# A minibinder against the tryptophan and tyrosine site of a nitroreductase

A helical tryptophan, with a tyrosine directly beside it, marked the binding site on the target, a nitroreductase family deazaflavin-dependent oxidoreductase from the Terrabacteria group. The binder was a helical protein of 91 residues. All structures and binding outcomes described here were computational predictions, and none came from an assay.

Target sequence: MPGDASDLGALAGVAIVRLTTIGRRTRRPRTVELWFAYHEGHIYLLGHPESNWVKNVSANPRVTLEMDDVTFEGAARLADSKRTQVYTLFQRKYGADQVSYWYGGEGAQRLAIEIVLQLAAH

Starting binder sequence: SEEEEIERLLREAKRSKNPGKFMELLMMFIFRLERRAKRKRRRGGGRRRRFFERLEREIRRTRRKISKNMDVRLARRSLSELERLEREVRR

Co-folded model of the target and the binder:
């Protein structure tokens, strides 16, 4: 089902988003399941710099997001200036121990990616 | 018990056909399994401590492989190893 603005607040508590990106070289869709945070109209993701999905959105920012049965189209952009804020959002949603476990670690920090959603008119 | 809850998480993840639900359950399972192994390592001595140290390292290695891309296919291929680790942590 296509999503609109009224769905986002209700979906903020969903644990996993399905993110579909376009493969940089293959031009085929690639889907991963990620934690996410919702804040002030945007979706935020944390990604490993070497991950395929991060490389894909760097080459083609168009993405599809699915939360439960609701689908959104959007565009990804780097939100490095918001990285600390995004980690805080994740910690509040998933717990600091879990965030440290899955996204923490010395040596490599995750990139903060902001998804600007294309929302249906209500 | 905590060990029964951890086993239940794995069982529910294995039954899940939905990739998002599978990953949600599996991530919680791995987190709790490593935490349980860590507690047992801290409370044990000698050979038991080394046993749980090895289990922690194996769980952490699997977590790191999965977390790089959050790849459902790799996570599903890791289920046999994770089942063995769950059984060993209960020892």
């Amino acid at each position: 089902m296509p999503g609109d603005a009224s769905d986002l607040g209700a979906l903020a508590g969903v644990a996993i988003v399905r993110l579909t990106t376009i493969g940089r070289r293959t031009r085929r869709p690639r889907t991963v399941e990620l934690w996410f945070a919702y804040h002030e109209g945007h979706i935020y993701l944390l990604g490993h710099p070497e991950s395929n999905w991060v490389k894909n959105v760097s080459a083609n920012p168009r993405v599809t997001l699915e939360m439960d049965d609701v689908t959104f189209e959007g565009a990804a952009r780097l939100a490095d200036s918001k990285r600390t804020q995004v980690y805080t959002l994740f910690q509040r949603k998933y717990g600091a121990d879990q965030v440290s476990y899955w996204y923490g670690g010395e040596g490599a920090q995750r990139l903060a990616i902001e998804i600007v959603l294309q929302l249906a008119a209500h | 018990s905590e060990e029964e809850e951890i086993e239940r998480l794995l069982r529910e993840a294995k039954r899940s056909k939905n990739p998002g639900k599978f990953m949600e359950l599996l991530m919680m399972f791995i987190f709790r399994l490593e935490r349980r192994a860590k507690r047992k390592r801290r409370r044990g001595g000698g050979r038991r401590r080394r046993f749980f140290e090895r289990l922690e390292r194996e769980i952490r290695r699997t977590r790191r492989k999965i977390s790089k891309n959050m790849d459902v296919r790799l996570a599903r291929r890791s289920l046999s190893e994770l089942e063995r680790l769950e059984r060993e942590v209960r020892r």

In the starting model, binder helices 2 and 3 met the target's Tyr101 and Trp102. The end of helix 3 reached the target's Glu50, Ser51 and Asn52, while the following loop and helix 4 lay against a target strand carrying Glu33 and Leu34. Each mutant was made from, and compared with, the best design so far, called the reference. Substituted residues always belonged to the binder, and the residues they contacted belonged to the target.

## Helix 2 and the contacts around the strand

The first mutant was N18A/E24D/M70G. Asn18 had no stable partner, Glu24 touched Ala15, and Met70 rested against Leu34. With these substitutions, the binder was predicted to bind far less tightly. No reliable bound arrangement emerged. Glycine at position 70 removed a hydrophobic side chain and probably loosened the loop, although the other substitutions could have contributed.

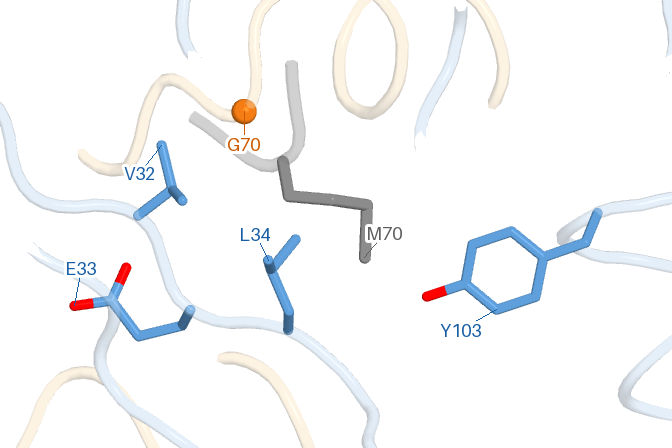
M70G overlaid on the reference pose near target Glu33 and Leu34, with the old side chain gray, the new one orange and target residues blue. Throughout, dashed lines are the polar contacts of just the one model drawn; the text counts only contacts that most of the models share.

In F31V/E34W/V72A, the original Phe31 lay against Asp97, Gln98 and Tyr101, Glu34 hydrogen-bonded to Tyr101, and Val72 touched Glu33. Of the reference and this mutant, the better predicted binder was the reference. Val31 reached only Tyr101, and Trp34 merely grazed it, while Ala72 made a backbone hydrogen bond with Glu33. Reduced coverage of the target helix and lost hydrogen bonding to Tyr101 were plausible causes.

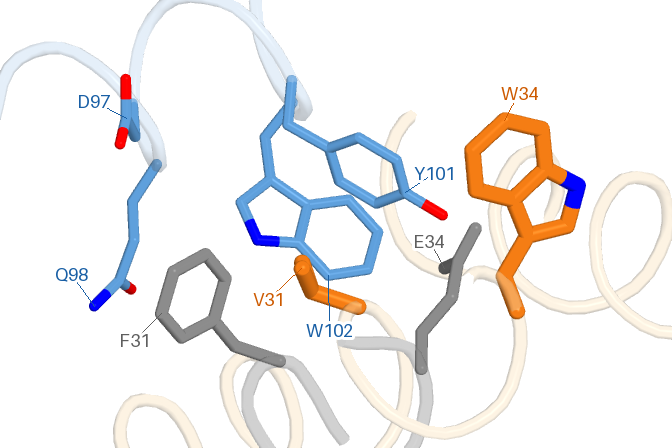
F31V and E34W beside target Asp97, Gln98, Tyr101 and Trp102.

G20S changed a helix 2 glycine that only brushed Ile16 and Glu33. Compared with the reference, the mutant showed a gain in predicted affinity and took its place. Ser20 settled against Ile16, and the binder's Met27 gained a backbone hydrogen bond to Trp102. A small side chain probably filled space left by glycine and may have steadied the helix.

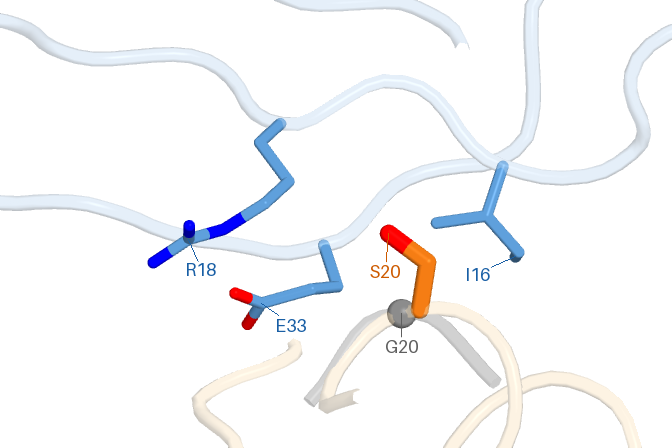
G20S near target Ile16, Arg18 and Glu33.

I30M/F51Y/N69E came next. Ile30 contacted Tyr101 and Trp102, Phe51 had no lasting target contact, and Asn69 touched Ser51 and hydrogen-bonded to the Asn52 backbone. For this mutant, predicted binding was higher, and it became the reference. The binder shifted, leaving Met30 only lightly against the aromatic pair and Tyr51 still without a partner. Glu69 kept the earlier interactions, lay against Asn52 and added a backbone hydrogen bond to Trp53. That fuller attachment may have helped, but its effect was not isolated.

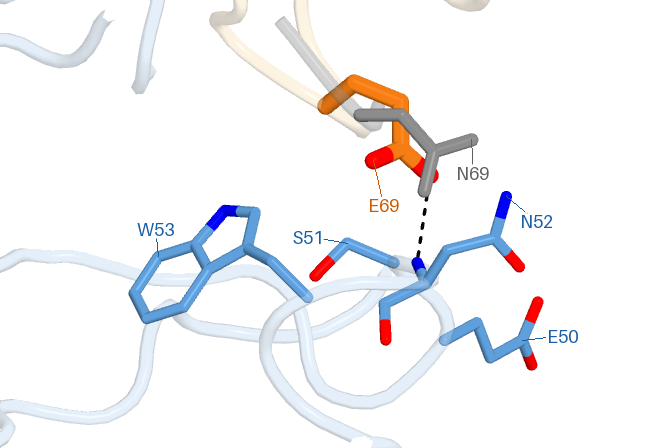
N69E beside target Glu50, Ser51, Asn52 and Trp53.

## The aromatic pair and the end of helix 3

M27Q/K68R/M70V altered Met27, then against Asp97, Gln98, Tyr101 and Trp102; Lys68, against His48, Glu50 and Ser51; and Met70, against Trp35, Trp102 and Tyr103. Under these substitutions, the modelled interface became much weaker. Gln27 hydrogen-bonded to Gln98 and Arg68 kept the lysine's partners, but Val70 touched only Tyr103. The binder's Ser67 and Glu69 also lost contacts. Replacing long, nonpolar methionines with polar or short side chains probably suited this aromatic surface poorly.

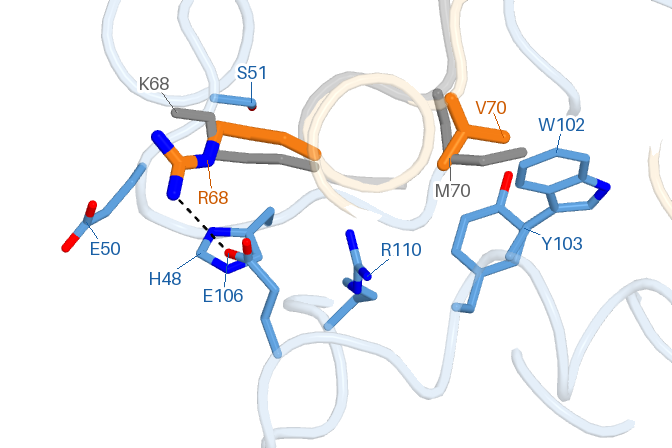
K68R and M70V among target His48, Glu50, Ser51, Trp102 and Tyr103.

M27Q/K68T/D71G changed the same Met27 and Lys68, along with Asp71, which touched Val32 and hydrogen-bonded to the Glu33 backbone. With this set, the binder was expected to bind far less tightly. Its position on the target was uncertain. A polar residue among the rings, a shorter reach toward Glu50 and a more flexible loop were all possible explanations.

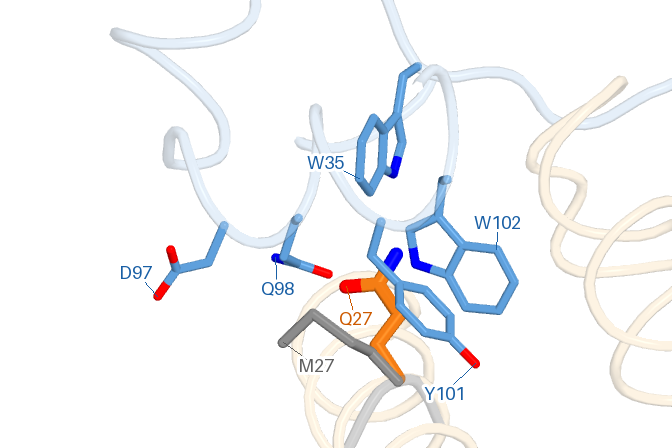
M27Q overlaid on the reference pose near target Trp35, Gln98, Tyr101 and Trp102.

In E24T/R63I/S67D, the replaced Glu24 had a backbone hydrogen bond to Gln98, Arg63 lay against Tyr101, and Ser67 hydrogen-bonded to Arg110 and the Trp102 backbone. Between mutant and reference, the prediction favored the reference by a wide margin. The mutant could not be placed reliably. Threonine, branched close to the backbone, and aspartate both tend to destabilize helices, and a charge beside Trp102 may have been costly.

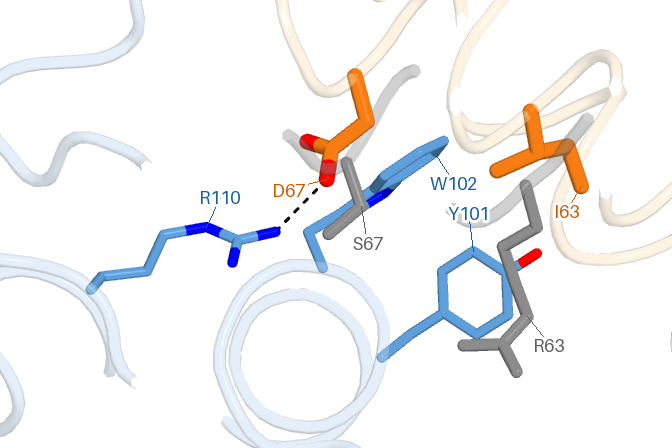
S67D and R63I near target Tyr101, Trp102 and Arg110.

## The strand edge and neighboring loops

E24A/V72S/L74I replaced Glu24, still against Gln98; Val72, which touched Glu33 and shared a backbone hydrogen bond with it; and Leu74, which had no regular partner. Relative to the reference, this mutant gained predicted affinity and was carried forward. The binder shifted again, bringing its Pro19 against Arg18 and Glu33. Ser72 hydrogen-bonded to Glu33 through both backbone and side chain, whereas Ala24 only skimmed Ile16 and Ile74 made no stable contact. A hydroxyl plausibly suited the carboxylate, and alanine favors helices, but neither was tested alone.

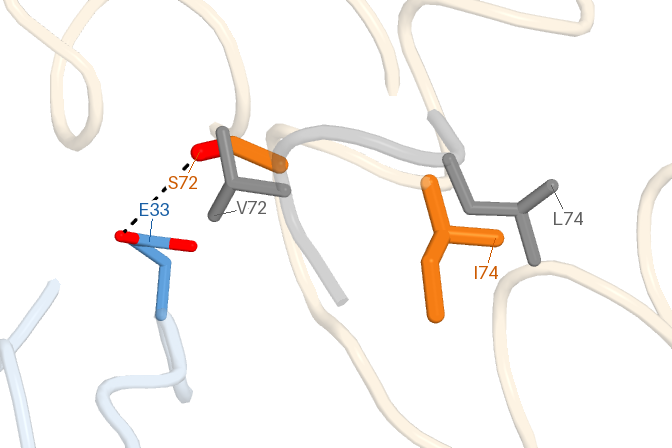
V72S and L74I near target Glu33, with the old binder overlaid on the new pose.

M23E/R64Q/S72L removed Met23 from Ile16 and Glu33, Arg64 from a salt bridge with Glu106, and Ser72 from its hydrogen bonds with Glu33. For this combination, computed binding was far lower. No dependable complex was obtained. Glu23 would have brought negative charge toward Glu33 and the nonpolar Ile16, and leucine could not have supplied the serine's side-chain hydrogen bond.

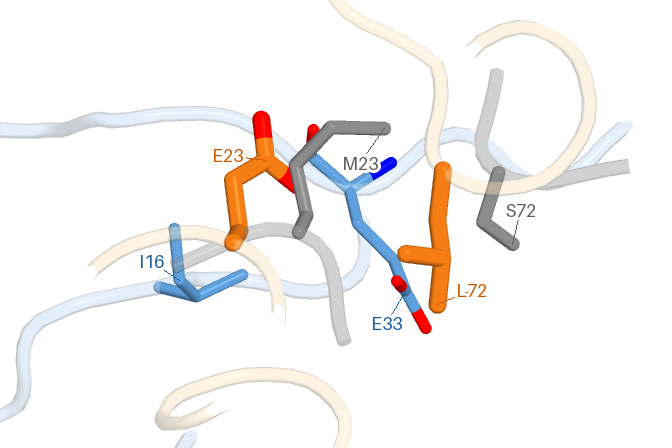
M23E and S72L near target Ile16 and Glu33.

In P19N/E69V/M70E, the original Pro19 touched Arg18 and Glu33, and Glu69 contacted Val32, Ser51 and Asn52 while hydrogen-bonding to the Asn52 and Trp53 backbone. Met70 lay against Leu34 and paired its backbone with that of Glu33. Under these changes, the predicted interface weakened greatly. Asn19 retained only Glu33, and Val69 just brushed Val32. Glu70 stayed against Leu34 and hydrogen-bonded to Trp53, but lost the backbone pairing. Valine's inability to accept side-chain hydrogen bonds from the target backbone probably contributed.

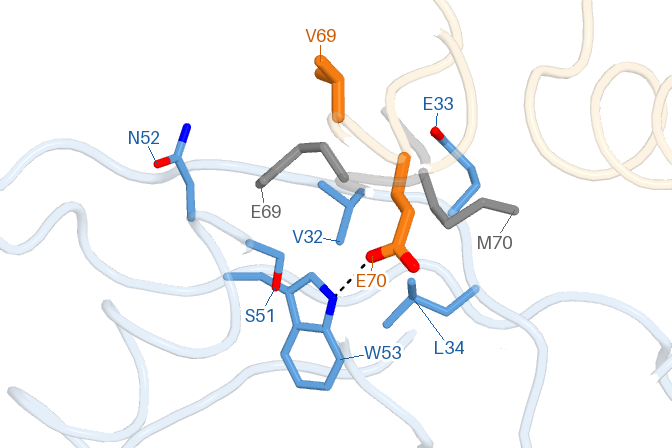
M70E and E69V beside target Val32, Glu33, Leu34, Ser51, Asn52 and Trp53.

## The target helix and adjacent polar residues

M28I changed a helix 2 methionine that touched Gln98. With this substitution, the binder was predicted to bind about as tightly, and the reference was kept. Ile28 had no persistent target contact, suggesting that the methionine's contact contributed little.

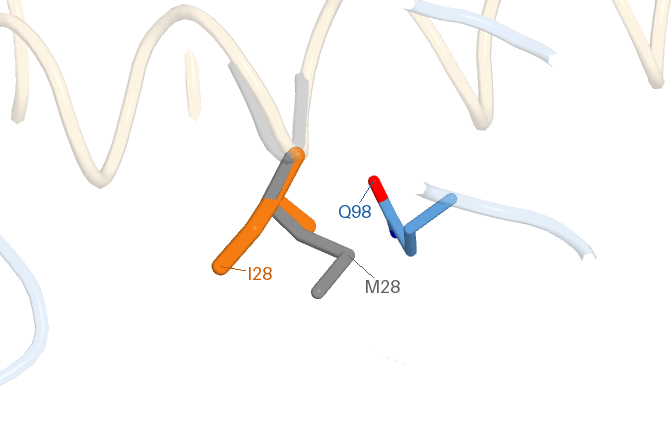
M28I near target Gln98.

M30Y/F31I/K68H replaced Met30, which touched Trp102 and made a backbone hydrogen bond to Tyr101; Phe31, against Asp97, Gln98 and Tyr101; and Lys68, which touched His48 and formed a salt bridge with Glu50. Of the two designs, the reference was by far the better predicted binder. In a shifted complex, Tyr30 met both aromatic residues, but Ile31 reached only Tyr101 and His68 only His48. Like valine earlier, isoleucine covered less of the target helix than phenylalanine, and the lost salt bridge may have added to the cost.

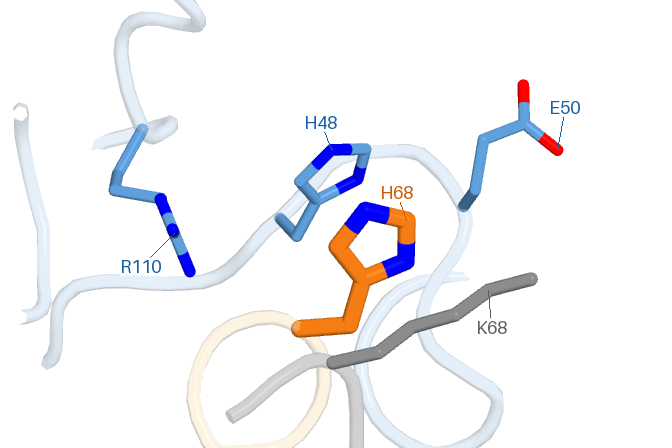
K68H near target His48, Glu50 and Arg110.

S67Q changed the serine that lay against Trp102 and hydrogen-bonded to Arg110. Compared with the reference, the mutant showed essentially no change in predicted affinity and was not adopted. Gln67 touched Trp102 and hydrogen-bonded to its backbone, while the Arg110 bonds and the binder's Arg63 salt bridge to Glu106 disappeared. One neutral polar side chain could apparently stand in for another here.

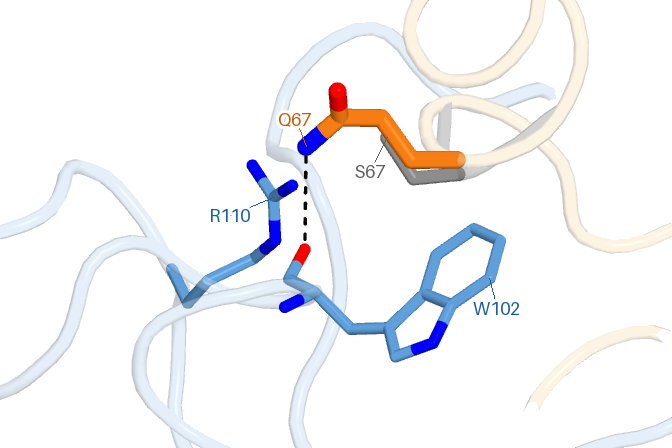
S67Q beside target Trp102 and Arg110.

In M23V/I66K/S72E, the original Met23 contacted Ile16 and Glu33, Ile66 rested against Trp102, and Ser72 hydrogen-bonded to Glu33. For this mutant, expected binding was much lower. Val23 kept only Ile16, Lys66 scarcely reached Trp102, and Glu72 had no stable partner. Repulsion between Glu72 and the target's Glu33, together with lost nonpolar contact, offered a likely explanation.

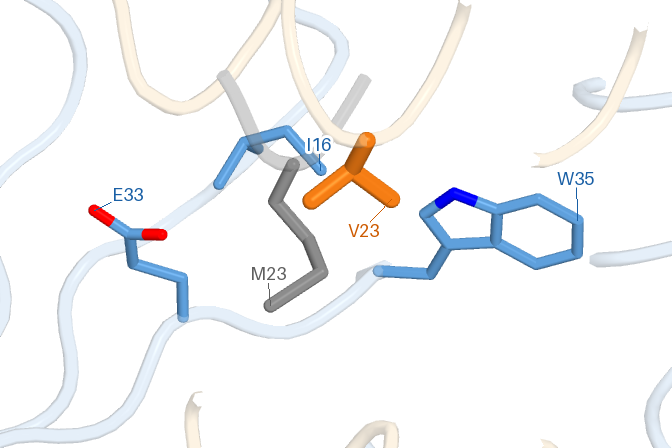
M23V near target Ile16, Glu33 and Trp35.

## The tryptophans and the acidic rim

M27Y/F31L/S67Y altered Met27, which lay against Trp35 and Trp102; Phe31, against Asp97, Gln98 and Tyr101; and Ser67, against Trp102 and Arg110. Under these substitutions, the computed interface became far weaker. The model gave no trustworthy placement. Rigid tyrosine rings may have crowded Trp102, while leucine offered less surface than phenylalanine.

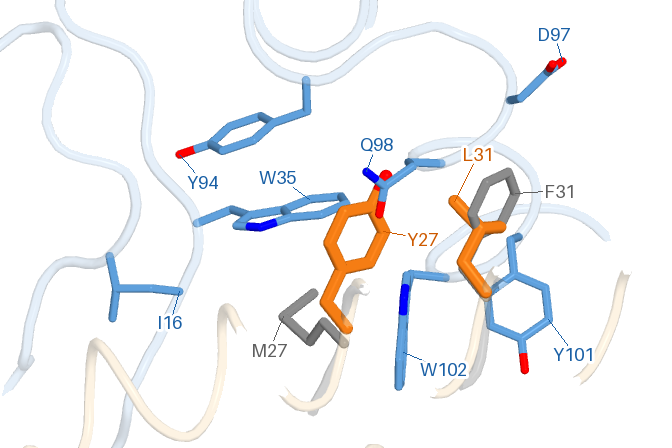
M27Y and F31L overlaid on the reference pose near target Trp35, Gln98, Tyr101 and Trp102.

S20V/M27Y/K68N replaced Ser20 against Ile16, Met27 against the two tryptophans, and Lys68 against His48 and Glu50. With these changes, the binder was predicted to bind much less tightly. It shifted, placing Val20 against Ala15 and Tyr27 against Gln98, Tyr101 and Trp102, without Trp35. Asn68 hydrogen-bonded to His48 but lost Glu50. Tyrosine may have fitted the methionine's space poorly, although the other substitutions prevented a firm attribution.

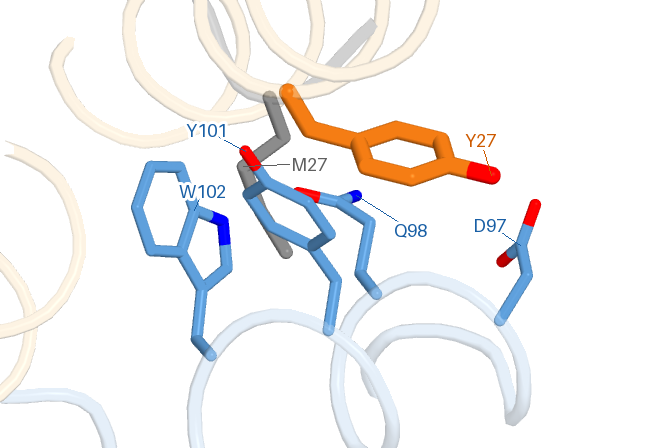
M27Y near target Asp97, Gln98, Tyr101 and Trp102, with the old binder overlaid on the new pose.

In E34Q/R63P/D71E, the replaced Glu34 hydrogen-bonded to Tyr101, Arg63 lay against Tyr101 and Trp102 with a salt bridge to Glu106, and Asp71 sat near the like-charged Glu33. Of reference and mutant, the reference was the far stronger binder in the prediction. The mutant's bound position remained unresolved. Proline probably disrupted helix 3 as well as removing the arginine's contacts.

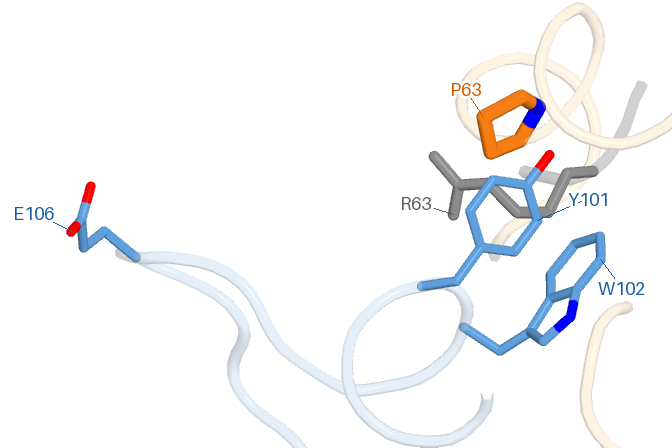
R63P near target Tyr101, Trp102 and Glu106.

R64I changed an arginine that formed a salt bridge with Glu106. Relative to the reference, predicted affinity was about unchanged, and the reference stood. Ile64 only grazed Glu106. The salt bridge therefore seemed dispensable, which also suggested that R64Q was not the main problem in M23E/R64Q/S72L.

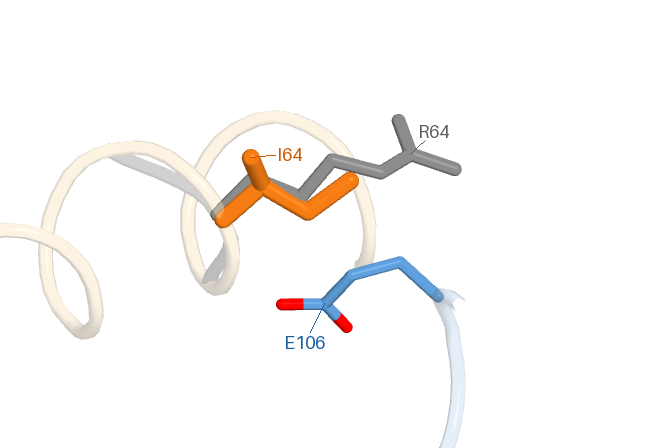
R64I near target Glu106.

## The complete interface

The best design carried G20S/E24A/I30M/F51Y/N69E/V72S/L74I. It was predicted to bind far better than the starting binder, and its interface was modelled with confidence.

Final binder sequence: SEEEEIERLLREAKRSKNPSKFMALLMMFMFRLERRAKRKRRRGGGRRRRYFERLEREIRRTRRKISKEMDSRIARRSLSELERLEREVRR

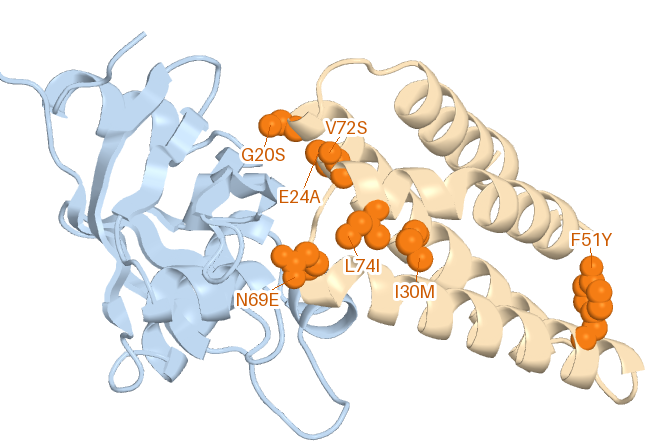
The final complex, with the target pale blue, the binder pale orange and side chains that differ from the start as orange spheres.

The predictions favored nonpolar coverage of the target's Trp35, Tyr101 and Trp102, supplied by flexible Met27, aromatic Phe31 and Ile66. Binder Glu34 added a hydrogen bond to Tyr101, and Arg63 lay along Tyr101 and Trp102. Met23 and Met70 covered the target's Ile16 and Leu34. Around this core, the favored binder residues were serine at 20 beside Ile16, lysine at 68 facing Glu50, glutamate at 69 accepting hydrogen bonds from the Asn52 and Trp53 backbone, and serine at 72 bonding to Glu33. Binder positions 28 and 64 tolerated isoleucine, and 67 accepted serine or glutamine.

The predictions disfavored glutamine or tyrosine at binder position 27, aliphatic residues at 31, shorter or charged residues at 23 and 70, leucine or glutamate at 72, and proline within helix 3. Every mutant that replaced Lys68 also had lower predicted binding. These warnings all came from combined substitutions, and among the improvements only G20S was isolated.